# Shaping a minibinder against a Roadblock/LAMTOR2 domain protein

The target is a bacterial Roadblock/LAMTOR2 domain-containing protein.

Target sequence: MKDKLEEINSVNGVKTSFIYFNDGETVYANMPQGFDEATYVEIARDVIQVAAMFDRLSTPLHEYDLKYDNGRVIAYPMSNFNLIILCQPNVSVAMLRLTVNVALADLEADKKFQKRLSKVEASRRSFLVRSNMDAESWALVEVVN

The site combines a strand edge, target H62 to Y68, with a helix bearing the hydrophobic V50, M53, F54 and L57. Nearby, the target's C-terminal region offers the acidic D134 and E136, followed by L140, V143 and V144.

Starting binder sequence: NDDKDGPKAEIQLFTDDNEEEPLTIFIPLEDDDDDDDDDDSDEEVIIKFIKRVAKKIYKRLFQ

Modelled complex:
């Protein structure tokens, strides 16, 4: 897993990348200064909540691209895990997508990775619970029922 | 009106149904509150949720 993250990290403009399994484990090859694992976990939880809201619309989210003036988050919410990439705003999205597609295909063929996925019981839907959300966010979740 | 100062975000959302044209949302990141509308459609509510999450992620990354 870390070798595939190292390949993604090698794309010009990528600061870091990580995998978050929906049962709470993170995997990463680097930790930039100023970041910690808790930051990765909170970003991943936010991404999963968005993906779960799209599931309620029956329009599953494939890719989520947050471009800020001073940074960018690109996430690939998969069924049992998320690949999340922190990068510069001007990253070549075409190059990044090519690299990500190769990495995801290699992970899909990897027996260790598939065994790890088989242990994930948490669904995206479990991230839309009141105890995990502030009141304003929860109010929006309730409306979509 | 995106000519205003301050930090902002461009959000693109790709779904299997809209592979050709991703949903694109532009938001200001300053504390510009609140949904004033009470009876939004499910799609408008989801957009509000996306905007809130983008602001949370911004704060985690840059504040």
């Amino acid at each position: 897993m870390k070798d595939k993250l190292e390949e993604i990290n090698s794309v010009n403009g990528v600061k870091t990348s990580f995998i978050y399994f929906n049962d709470g484990e993170t995997v990463y090859a680097n930790m930039p200064q100023g970041f910690d694992e808790a930051t990765y976990v909170e970003i991943a939880r936010d991404v999963i909540q968005v993906a779960a809201m799209f599931d309620r619309l029956s329009t599953p989210l494939h890719e989520y691209d947050l471009k800020y003036d001073n940074g960018r988050v690109i996430a690939y919410p998969m069924s049992n895990f998320n690949l999340i990439i922190l990068c510069q705003p001007n990253v070549s999205v075409a190059m990044l997508r090519l690299t990500v597609n190769v990495a995801l295909a290699d992970l899909e063929a990897d027996k260790k990775f598939q065994k790890r996925l088989s242990k994930v019981e948490a669904s995206r839907r479990s991230f839309l619970v009141r105890s995990n959300m502030d009141a304003e966010s929860w109010a929006l979740v309730e409306v979509v029922n | 009106n995106d000519d205003k100062d301050g930090p902002k975000a461009e959000i693109q959302l790709f779904t299997d149904d809209n592979e050709e044209e991703p949903l694109t949302i532009f938001i200001p990141l300053e504390d510009d509150d609140d949904d004033d509308d009470d009876d939004d459609s499910d799609e408008e509510v989801i957009i509000k949720f996306i905007k809130r999450v983008a602001k949370k992620i911004y704060k985690r990354l840059f504040q």

This 63-residue minibinder pairs its first strand with the target's strand edge and lays a helix across the neighboring surface. All structures and outcomes here are computed rather than measured, with each change judged by how a structure prediction model rates the interface. Every step modifies the incumbent, the best design so far.

## Step 1: I50S/R52Y

With I50S/R52Y, both in the binder's helix, the modelled interface improves. Binder I50 packs against target F54, whereas S50 makes a backbone hydrogen bond to target Y64. Binder Y52 gives up arginine's salt bridges to target D134 and E136, instead lying against both residues and S137 while hydrogen bonding to D134.

The small serine may let the helix settle closer, since binder V53 and A54 now also reach target Y64. Neither substitution is tested alone, and both pass into the new incumbent.

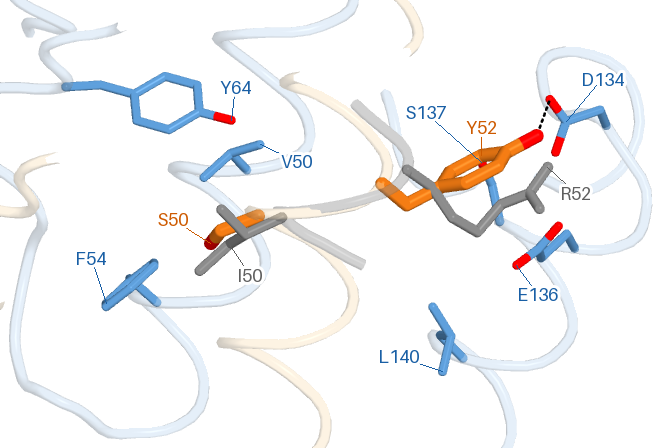
R52Y and I50S, with old side chains in gray, new ones in orange, and target residues including F54, Y64, D134 and E136 in blue. These views use one predicted model apiece and draw its polar contacts as dashes; the text goes by what most predictions agree on, which may be fewer bonds.

## Step 2: L13V/K48R

L13V/K48R scores below the incumbent and is dropped. In the binder's strand, L13 touches target F54, L61 and Y64, but the shorter valine misses Y64, as do binder V53 and A54. Helix position 48 contacts target L140 with either side chain, making valine the likelier cause.

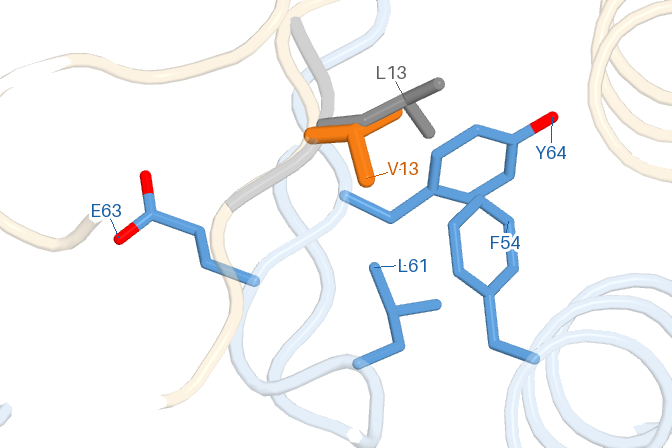
L13V beside target F54, L61 and Y64.

## Step 3: F14Y/D38E

F14Y/D38E leaves the modelled interface about level, so the incumbent stays. Binder Y14 keeps the backbone pairing with target H62 and E63 and adds a hydrogen bond to target R97, without evident benefit. Binder loop position 38 makes no lasting contact in either form.

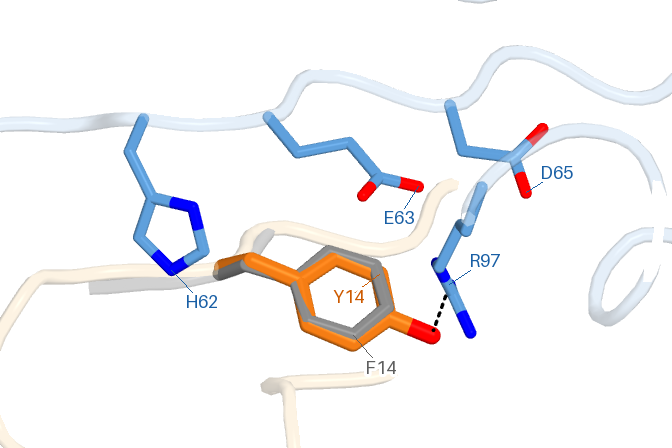
F14Y near target H62, E63 and R97.

## Step 4: T15F/F49E

T15F/F49E scores roughly even with the incumbent and is not kept. In the binder's helix, F49 spans target Q49, V50, M53, M133, S137 and L140. Glutamate retains M53, S137 and L140, hydrogen bonding to the serine. In the binder's loop, F15 keeps target F54 and L61 while exchanging P60 for T59. A gain from the new ring could be masking a loss at position 49, but this pairing cannot establish that.

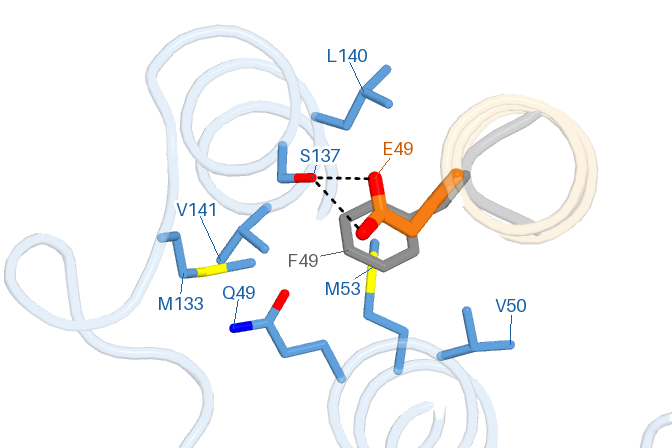
F49E among target V50, M53, S137 and L140.

## Step 5: Q12D/F14T

The modelled interface deteriorates with Q12D/F14T, and the incumbent stands. Binder Q12 and F14 pair through their backbones with target D65, H62 and E63. Their replacements lose those bonds in a shifted pose, D12 meeting target K67 and T14 meeting target Y68 and D69. Aspartate's poor fit to strand conformations may contribute.

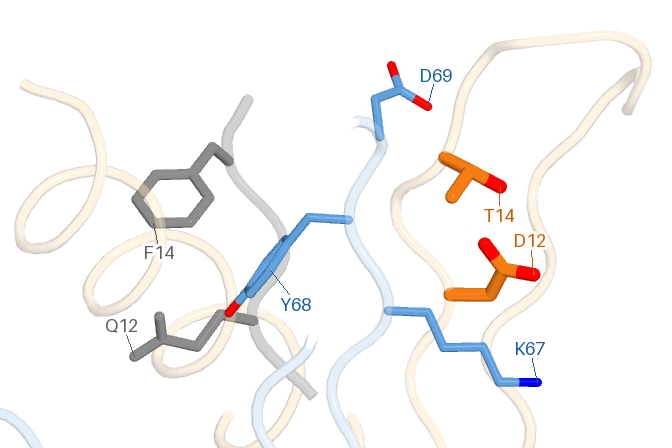
F14T and Q12D near target K67, Y68 and D69, with the old binder overlaid on the new pose.

## Step 6: E10P/A54K/L61F

E10P/A54K/L61F falls far below the incumbent. Proline, which lacks an amide hydrogen, loses binder E10's backbone bond to target K67. The pose moves: the binder's helix now bonds to that residue's backbone through K54, while F61 adds target T39 and L86. Disrupted strand pairing is a plausible cause, though either larger helix residue could also displace the binder.

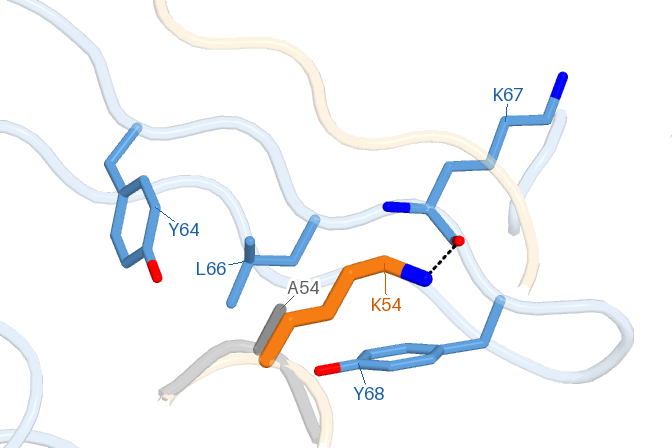
A54K beside target L66, K67 and Y68.

## Step 7: L13V/D40L/V45L

Under L13V/D40L/V45L, the modelled interface deteriorates sharply. Binder V13 keeps leucine's partners this time, but binder V53 and A54 again lose target Y64. In the helix, L45 loses valine's contact with target L140, and the loop's L40 finds no stable partner. These modest changes do not fully explain so large a drop.

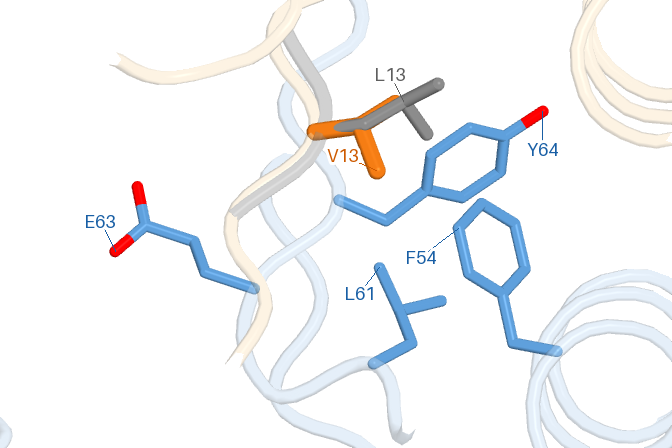
L13V with target F54, L61, E63 and Y64.

## Step 8: A9D/F49L

A9D/F49L also scores far below the incumbent. Binder D9 hydrogen bonds to the backbone of target D69, but brings two negative charges together. Binder L49 covers less than phenylalanine does, losing target Q49, M133 and L140, and binder V45 slips off target L140 and V143. Repulsion and thinner packing may both matter.

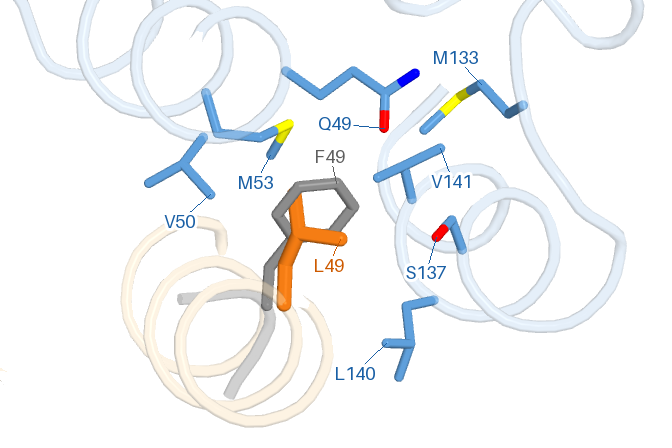
F49L amid target Q49, M53, M133 and L140.

## Step 9: F14K/D16M

F14K/D16M makes little difference, and the incumbent is retained. Binder K14 preserves the backbone bonds to target H62 and E63 despite sitting near the similarly charged target R97. Binder loop position 16 only grazes the target before and after. Strand pairing seems to matter more at position 14 than an aromatic ring.

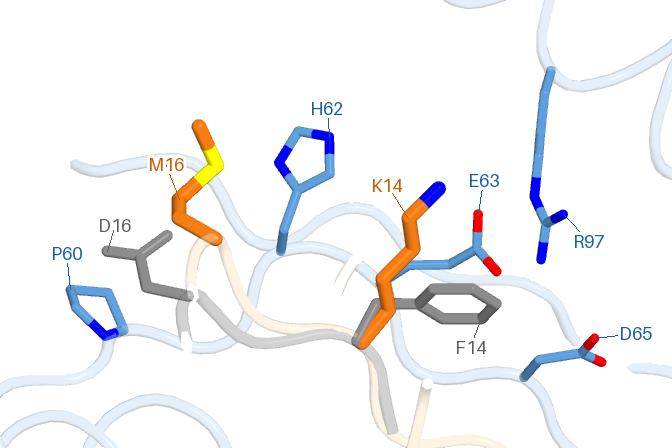
F14K and D16M near target P60, H62, E63 and R97.

## Step 10: E43D/V45W/S50L

The helix substitutions E43D/V45W/S50L score below the incumbent. The shorter binder D43 no longer reaches target L57, and W45 keeps target L140 but loses V143 and V144. Binder L50 packs against target V50 and F54, while binder positions 50, 53 and 54 all lose target Y64. This fits the idea that a small residue at 50 helps seat the helix, without isolating it.

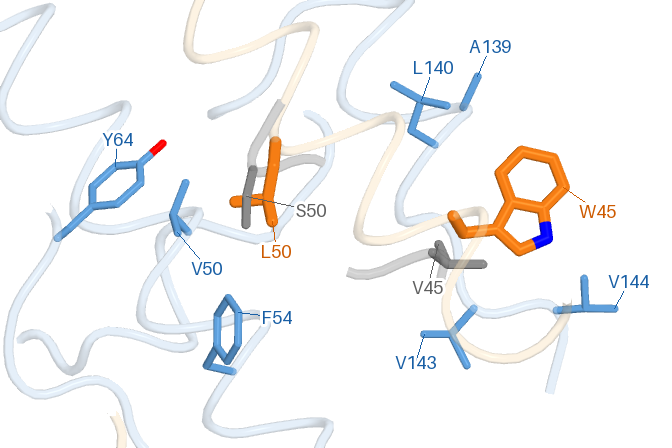
V45W and S50L with target F54, Y64, L140, V143 and V144.

## Step 11: K8Q/T15W/L61E

K8Q/T15W/L61E scores above the incumbent. Binder W15 keeps target F54 and L61 and trades P60 for L57, placing a broad ring on hydrophobic surface. Near the helix's end, binder E61 keeps target I43 and exchanges F35 for T39. Its neighbor F62 gains target G71 and V73, plus a backbone hydrogen bond to N70. Binder position 8 remains peripheral.

Either the tryptophan or the resettled helix end could account for the gain. All three substitutions carry forward.

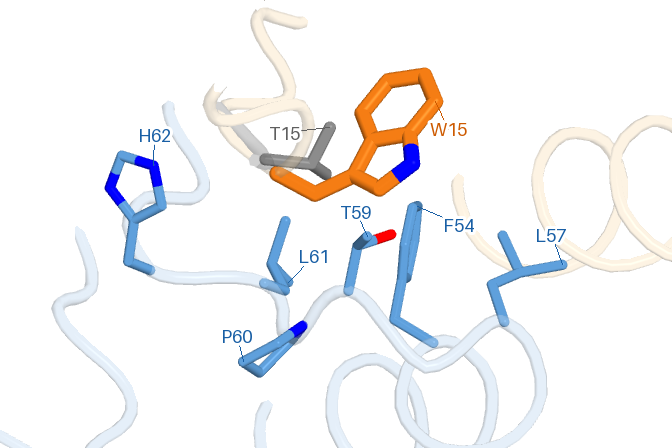
T15W against target F54, L57, P60 and L61.

## Step 12: L13V/W15T/F49M

L13V/W15T/F49M makes the modelled interface deteriorate greatly relative to the new incumbent. Binder V13 loses target L61, T15 loses target L57 and L61, and M49 loses target M133. Shrinking these side chains together probably leaves the target's hydrophobic surface poorly covered.

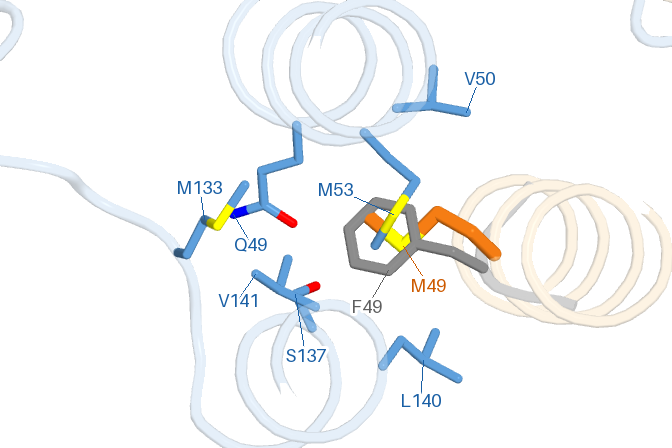
F49M among target V50, M53, M133 and L140.

## Step 13: L13V/F14Y

L13V/F14Y lands far below the incumbent. Binder V13 retains only target F54, and Y14 loses the backbone bonds to target H62 and E63. Since tyrosine is tolerated in step 3, valine is the stronger suspect, although the surrounding sequence now differs.

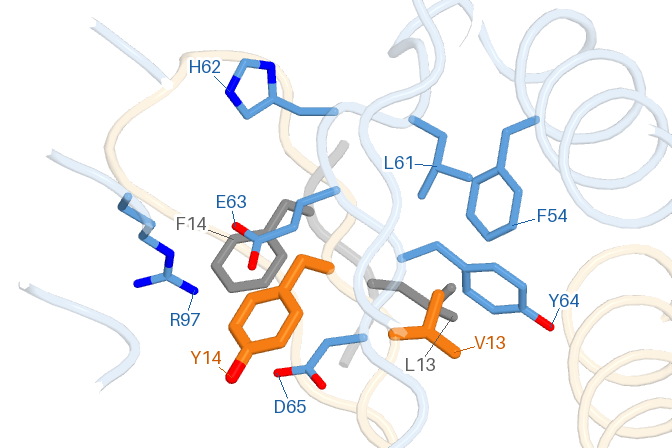
F14Y and L13V beside target F54, L61, H62, E63 and Y64.

## Step 14: D37P/V45L

With D37P/V45L, the modelled interface deteriorates. Binder loop position 37 has no persistent contact either way. As in step 7, binder L45 misses target L140, and here binder D42 also loses target V144. Compact valine may fit this patch better, though an effect of proline on the loop remains possible.

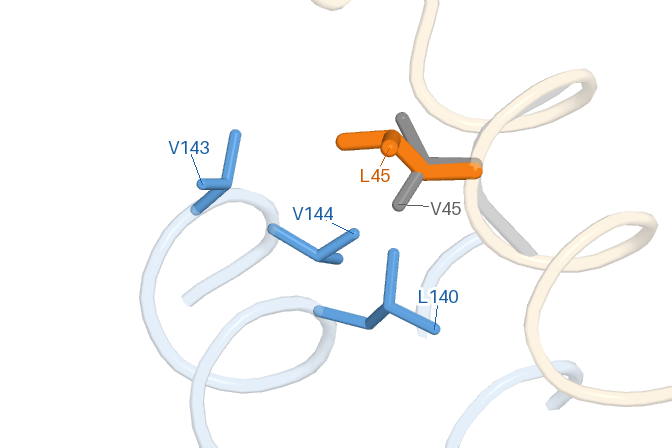
V45L facing target L140, V143 and V144.

## Step 15: F14Y/W15T

F14Y/W15T scores below the incumbent. Binder Y14 keeps its strand pairing and hydrogen bonds to target R97, as in step 3. Threonine at binder position 15 touches target F54 and P60 but gives up L57 and L61, which suggests that tryptophan contributes to the gain in step 11.

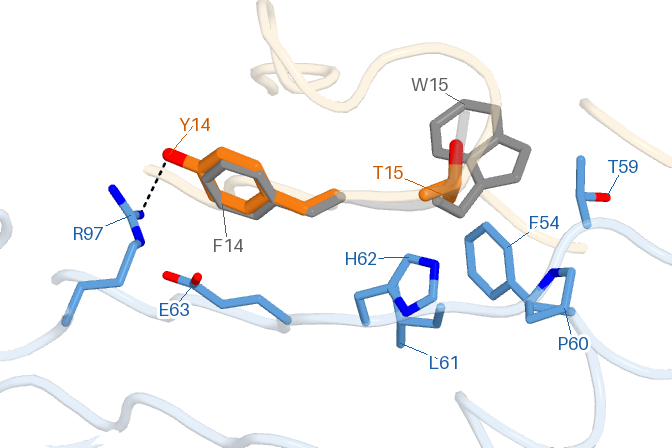
F14Y and W15T near target F54, P60, L61 and R97.

## Step 16: A9R/E10G/I46L

The modelled interface deteriorates steeply with A9R/E10G/I46L. Yet binder R9 gains a salt bridge to target D69, G10 keeps the backbone bond to target K67, and L46 retains target M53, F54 and L57. Binder D42 loses target V144, but the contacts hardly explain the result. Glycine's flexibility may weaken the strand.

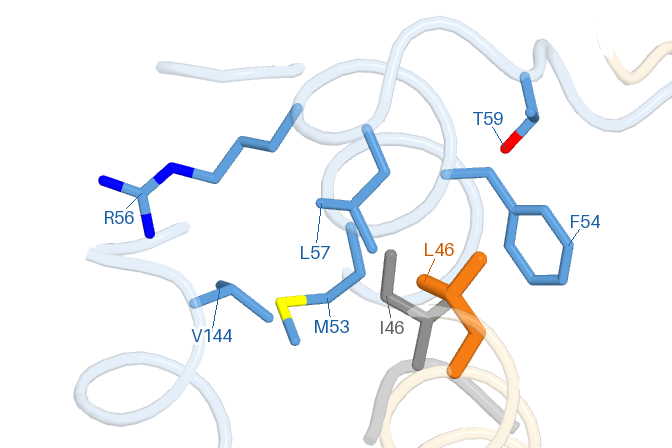
I46L beside target M53, F54 and L57.

## What this target wants from a binder

The best design is the incumbent from step 11. It carries K8Q/T15W/I50S/R52Y/L61E and scores far above the start, with a confidently predicted interface.

Final binder sequence: NDDKDGPQAEIQLFWDDNEEEPLTIFIPLEDDDDDDDDDDSDEEVIIKFSKYVAKKIYKREFQ

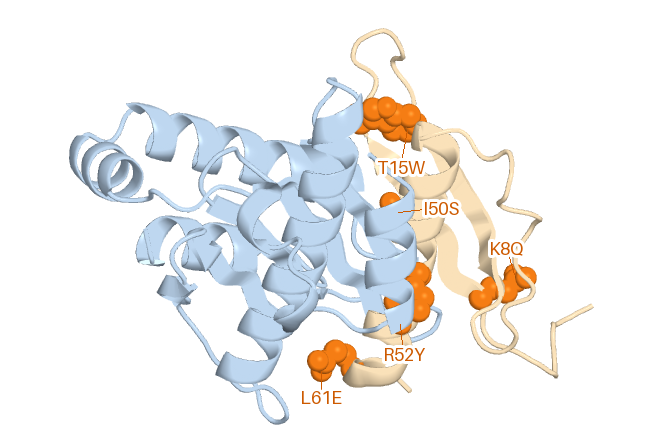
The final complex, with the target pale blue, the binder pale orange, and side chains that differ from the start as orange spheres.

The predictions favor a binder strand whose positions 10, 12 and 14 pair with the target's edge. Position 14 can accommodate phenylalanine, tyrosine or lysine when that pairing holds. Beside it, binder L13 and W15 supply hydrophobic bulk over target F54 and L61.

Along the binder's helix, they favor compact V45 against the target's C-terminal helix, hydrophobic I46, and the small S50 together with Y52. Binder F49 spans both target helices, although glutamate is tolerated there alongside T15F. Binder K56 and R60 meet the acidic target D46, and Y58 and F62 rest on target Y68, but these positions are never varied.

The clearest thing to avoid is L13V, since every design containing it scores lower. With less certainty, because the substitutions come in groups, the predictions also disfavor proline or glycine at binder position 10, charge at 9, aspartate at 12, larger residues at 45, and leucine or methionine at 49.